An antibody Fv against a Burkholderiaceae DUF1488 protein

The starting design was an antibody Fv whose heavy and light chains both rested on the target, a DUF1488 domain-containing protein from Burkholderiaceae. All structures and outcomes described here were computed, and none has been tested experimentally. Residues are numbered sequentially along each chain.

Target sequence: MQIMFPNEAPEYSGPDLTLAFPAMIDGERVECTITAAALEDHFGAASPRAEDMLNAFDHHRDRIEACARRLLSETRAQCLVLRSGYVRFVQAHGNAS

Starting design: VH: QVQLQESGAEVMKPGASVKISCKATGYSSTSYQLEWMKQRPGGGLEYIGEINIKSGFAYYNEKFKGKATFTADTSSNTAYMQLSSLTSEDSAVYYCAREYGDDYYWGQGTTLTVSS VL: DIELTQSPATLSVTPGDSVSLSCRASQSVAIPLHWYQQKSHEPPRLLIKYVSQSLSGIPSRFSGSGSGTDFTLSINSVETEDFGMYFCGQDLSLPITFGGGTKLEIK

Heavy E35, heavy E50 and light D91 formed salt bridges with R83, in a target loop, while heavy E99 and D102 paired with target R88 in the helix that follows. Light CDR1 and CDR2 lay against that helix and the one carrying target L71 and E74. Heavy CDR2 reached toward target P15 and P48.

The first variant carried heavy F57→E, replacing a CDR2 ring that packed on target P15. Predicted affinity fell, and the model could not place the Fv with confidence. A carboxylate is probably a poor substitute for a ring against proline, especially with target D16 next door.

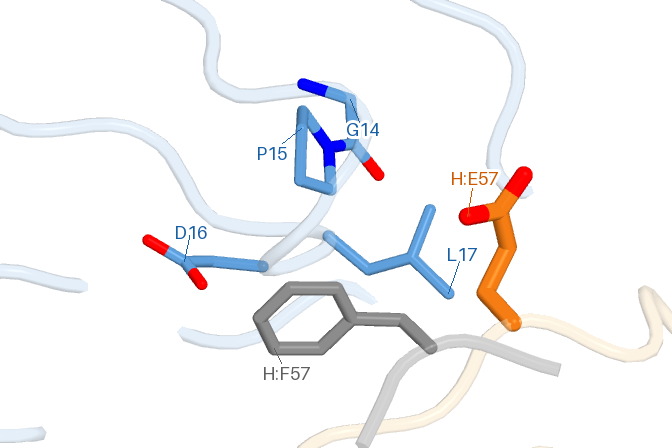
Heavy F57→E near target P15, D16 and L17, with the old side chain gray, the new one orange and target residues blue. Here and below, any dashes link polar atoms that lie close in one sampled model; a bond that most other predictions lack is treated as absent in the text.

Light L92→F changed a CDR3 leucine that rested on target L71. This substitution was predicted to weaken binding and left no reliable pose. Both side chains are hydrophobic, so the difficulty may have been fitting a broad, rigid ring where a branched chain had sat.

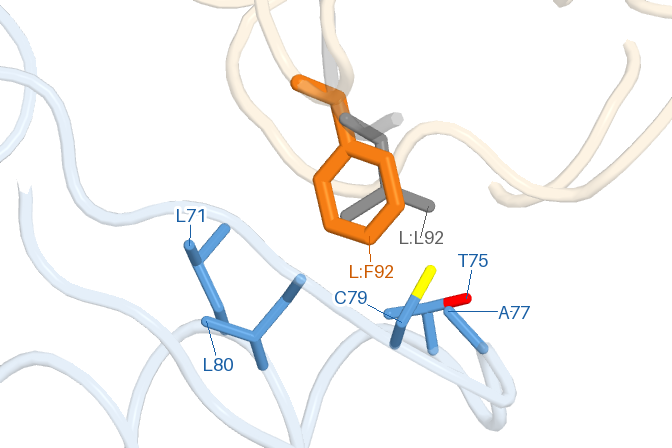
Light L92→F among target L71, T75, C79 and L80.

Heavy F57→Y added a hydroxyl to the ring on target P15, and light D91→K in the same variant reversed a CDR3 charge paired with target R83. The variant was inferior by the score, with an uncertain binding mode. Lysine facing arginine is the natural suspect, although the tyrosine may have contributed.

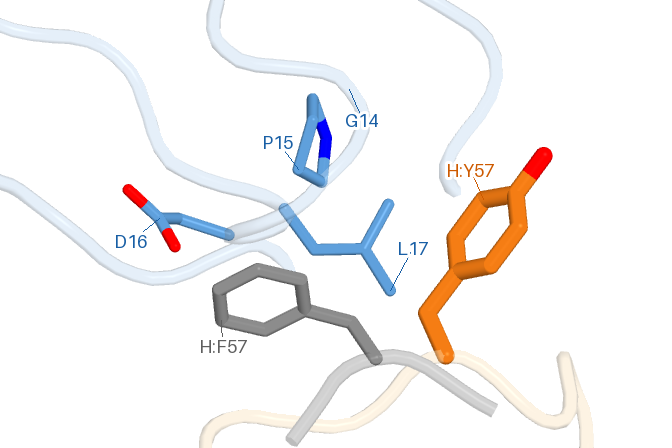
Heavy F57→Y beside target P15, D16 and L17.

Next came heavy E99→P with light S28→I. E99, in CDR3, had bonded to target R88 and the backbone of G85; S28, in CDR1, had touched target T75 and hydrogen-bonded to it through its own backbone. The pair was expected to reduce affinity, and no dependable complex emerged. Proline removes the charge and constrains the loop, while isoleucine adds nonpolar bulk, and either could have mattered.

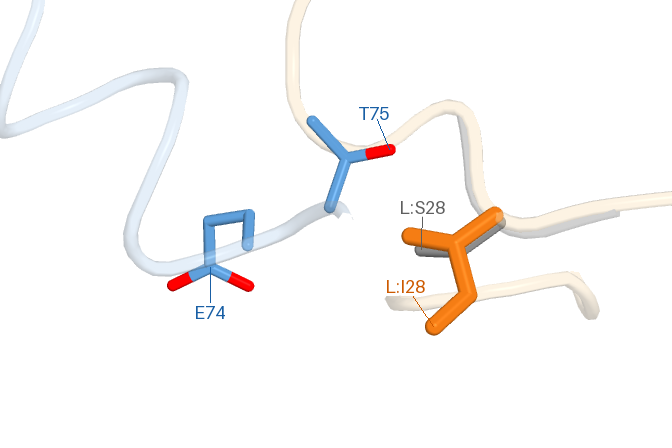
Light S28→I near target E74 and T75, with the variant laid onto the earlier design's pose.

Light I31→T altered a CDR1 side chain that packed against target R70, E74, Y86 and F89. Predicted affinity was essentially unchanged, and the isoleucine was kept. Threonine retained the F89 contact and hydrogen-bonded to E74, while light S28 lost its packing on target T75. The new polar bond may have roughly offset the lost packing.

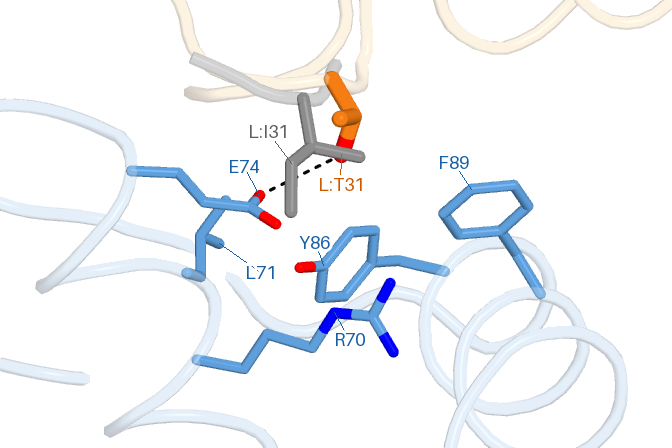
Light I31→T among target R70, L71, E74, Y86 and F89.

Light S28→D, at the contact with target T75, was combined with light Y50→K. That CDR2 tyrosine had lain on target G85, Y86 and F89 and hydrogen-bonded to the Y86 backbone. Together they lowered predicted affinity and left the placement in doubt. Lysine would give up the flat aromatic face and bring a positive charge near target R88, but its effect could not be separated from the aspartate's.

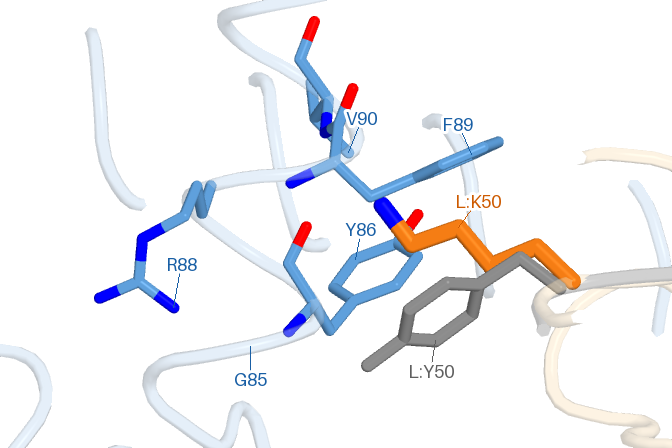
Light Y50→K near target G85, Y86, R88 and F89, overlaid on the earlier design's pose.

Heavy F57→Y, over target P15, returned alongside heavy E99→Y, which replaced a partner of target R88 and G85. This combination was predicted to weaken binding and produced no trustworthy pose. Loss of the salt bridge offers one explanation, though the change at heavy 57 again could not be judged separately.

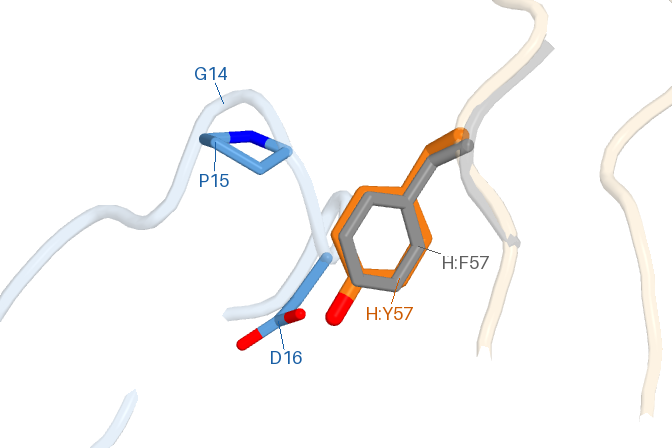
Heavy F57→Y near target G14, P15 and D16, shown on the earlier design's pose.

Heavy E99→L then changed that same partner of target R88 and G85 on its own. Predicted affinity dropped, and the complex could not be modelled confidently. Leucine can neither pair with arginine nor hydrogen-bond through its side chain. Proline and tyrosine also lack the charge, so a need for the carboxylate would fit all these variants.

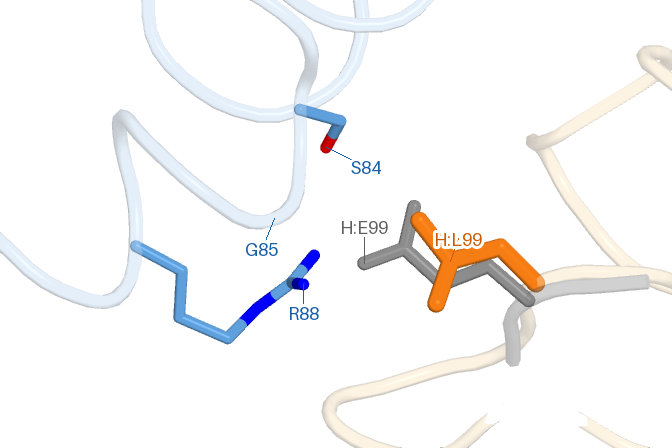
Heavy E99→L beside target S84, G85 and R88, superimposed on the earlier design's pose.

Heavy E50→D shortened a CDR2 acid paired with target R83, while light Y50→S removed the ring lying on target G85, Y86 and F89. By the score the variant was inferior, and its orientation was unresolved. Aspartate may have fallen short of the arginine, serine may have left the helix uncovered, or both.

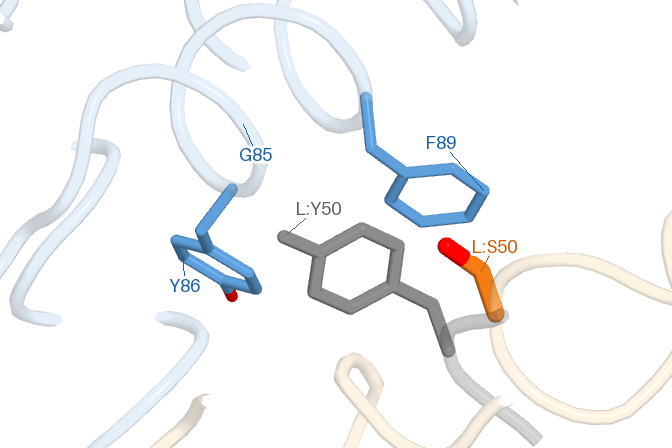
Light Y50→S against target G85, Y86 and F89.

Light Y50→F took away the hydroxyl beside the target Y86 backbone, and light D91→V replaced an acid that bridged to target R83. The substitutions were expected to reduce affinity, and the model settled on no convincing arrangement. Phenylalanine preserves the ring, which makes the missing acid the likelier cause.

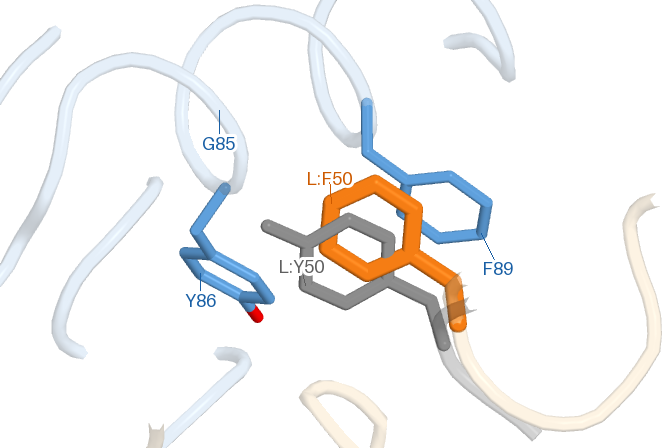
Light Y50→F next to target G85, Y86 and F89.

Heavy E50→Q neutralized another partner of target R83, and light I31→W enlarged the residue against target R70, E74, Y86 and F89. Predicted affinity declined, again without a reliable pose. An amide cannot form the salt bridge, and tryptophan may have been too large for the space between the helices.

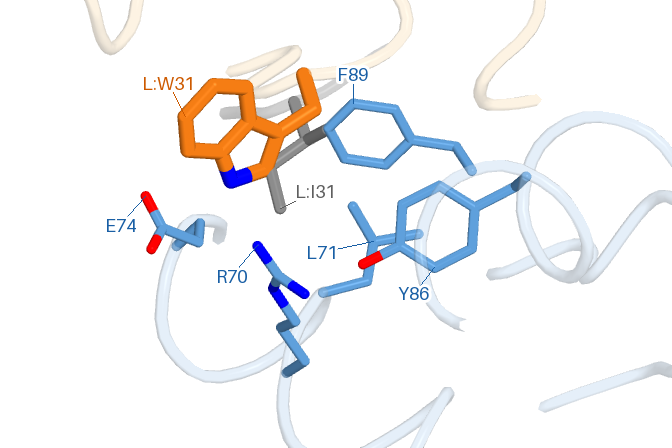
Light I31→W among target R70, L71, E74, Y86 and F89.

Heavy S55→E changed a CDR2 serine that only grazed target L17. It came with light Y50→F, at the ring on target G85, Y86 and F89. Predicted affinity rose, and this became the best design so far. E55 packed on target P48, though it lay near the like charge of target E40. F50 kept the ring's packing but lost the backbone hydrogen bond. The longer reach of E55 may have helped, but these mixed contacts do not clearly explain the gain.

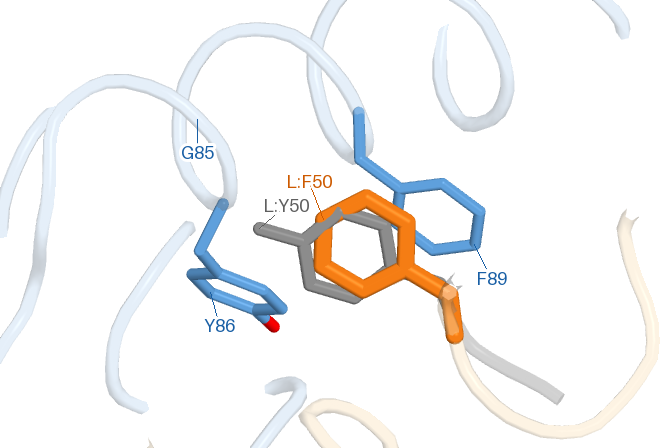
Light Y50→F alongside target G85, Y86 and F89.

On that background, heavy E55→K reversed the charge near target P48 and E40, and light S28→R replaced the serine hydrogen-bonded to target T75. Predicted affinity fell sharply, and no credible pose remained. Lysine might have seemed a good match for E40, so that charge pairing alone does not account for the result. Arginine could have clashed with T75 or been repelled by target R76, but neither substitution was isolated.

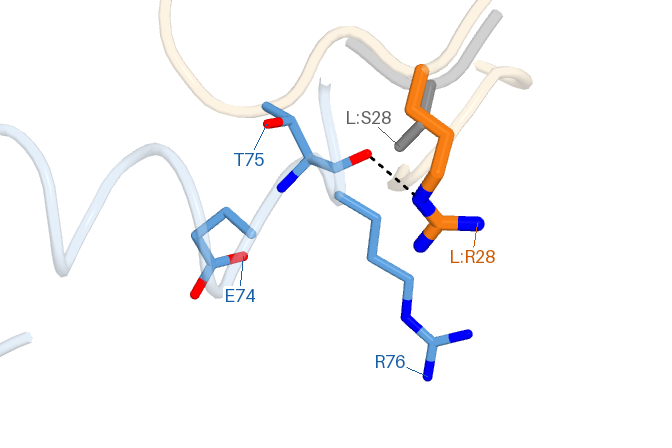
Light S28→R near target E74, T75 and R76.

Light S93→Q lengthened a CDR3 residue that had made only glancing contact with target V81. It was predicted to strengthen binding and was carried forward. Glutamine packed on target C79 and hydrogen-bonded to its backbone. The longer amide side chain probably reached a part of this strand that serine could not.

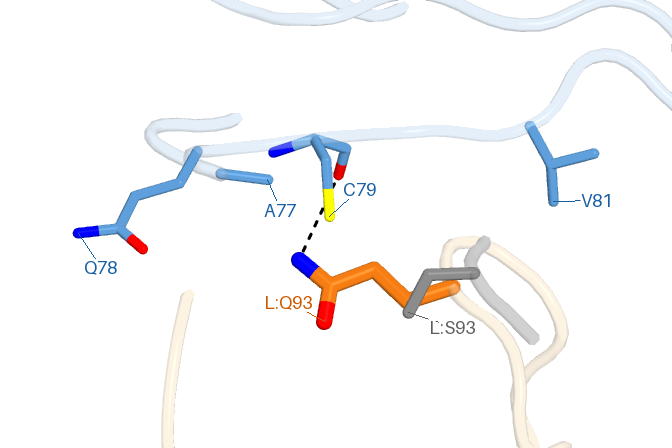
Light S93→Q beside target A77, Q78, C79 and V81.

Light S28→D was tried again at the target T75 contact, now with light F50→Y restoring the original tyrosine over target G85, Y86 and F89. The variant was superior by the score and became the best design so far. D28 kept the T75 contacts and added a hydrogen bond to the target R76 backbone. Y50 hydrogen-bonded to the backbone of G85 and Y86, and heavy Y59 came to rest on target D16. Either substitution could have supplied the gain. The result also suggests that lysine was the problem in the earlier pairing with D28, although the background had since changed.

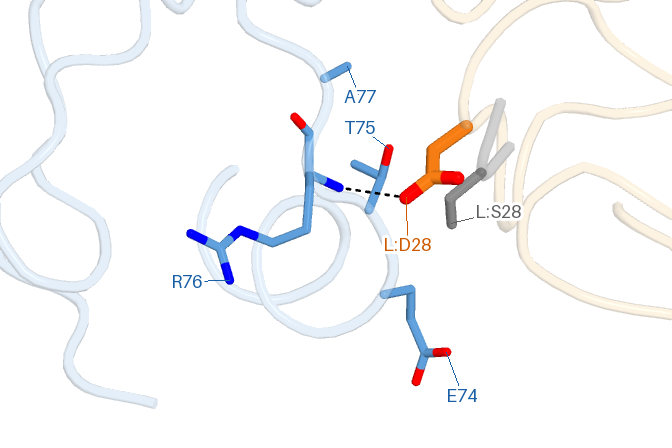
Light S28→D near target E74, T75, R76 and A77.

Heavy Y59→A trimmed the CDR2 ring that now touched target D16. The substitution was expected to enhance affinity and was kept. Alanine packed on both D16 and L17, and light I96 gained contact with target R83. Removing the bulky ring may have let the Fv settle closer.

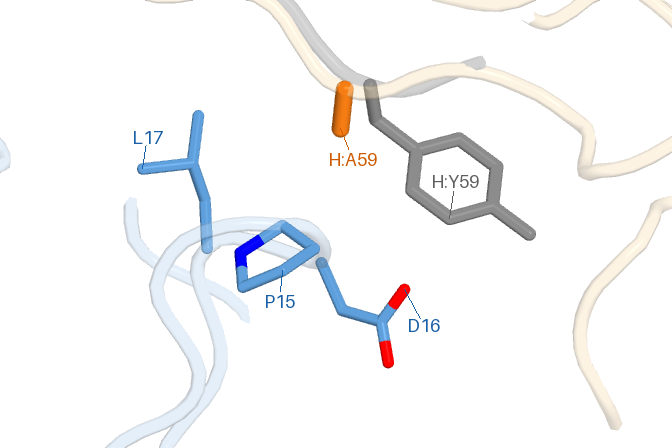
Heavy Y59→A beside target P15, D16 and L17.

That variant was the best overall, far superior to the start by the score and with a confidently predicted interface. It carried heavy S55→E and Y59→A and light S28→D and S93→Q, with light Y50 back as it began.

Final design: VH: QVQLQESGAEVMKPGASVKISCKATGYSSTSYQLEWMKQRPGGGLEYIGEINIKEGFAAYNEKFKGKATFTADTSSNTAYMQLSSLTSEDSAVYYCAREYGDDYYWGQGTTLTVSS VL: DIELTQSPATLSVTPGDSVSLSCRASQDVAIPLHWYQQKSHEPPRLLIKYVSQSLSGIPSRFSGSGSGTDFTLSINSVETEDFGMYFCGQDLQLPITFGGGTKLEIK

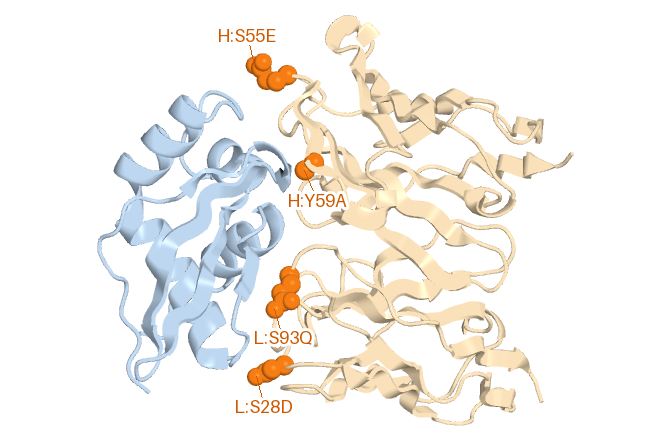
The whole final complex, with the target pale blue, the binder pale orange and the side chains that differ from the start as orange spheres.

The predictions favor a binder that meets this target's arginines with acids: heavy E35, heavy E50 and light D91 around R83, and heavy E99 at R88. Every variant that altered one of these lost predicted affinity, although only E99 was changed alone and E35 was never varied. They also favor an aromatic ring at light 50 against the target's G85 to F89 helix, phenylalanine at heavy 57, which ended on target L17 and P48, and leucine at light 92 against target L71 and L80. Light 31 accepted either isoleucine or threonine.

Around that core, the predictions favor glutamine at light 93 to reach the target C79 backbone and a small side chain at heavy 59 against target D16 and L17. Aspartate at light 28 and glutamate at heavy 55 belong to the preferred design, but their separate contributions are unknown. The changes to avoid are removing the acids that face the arginines, putting an acid at heavy 57 and enlarging light 92 to phenylalanine. New lysines and arginines also deserve caution, since every variant that introduced one, always alongside another substitution, was predicted to bind more weakly.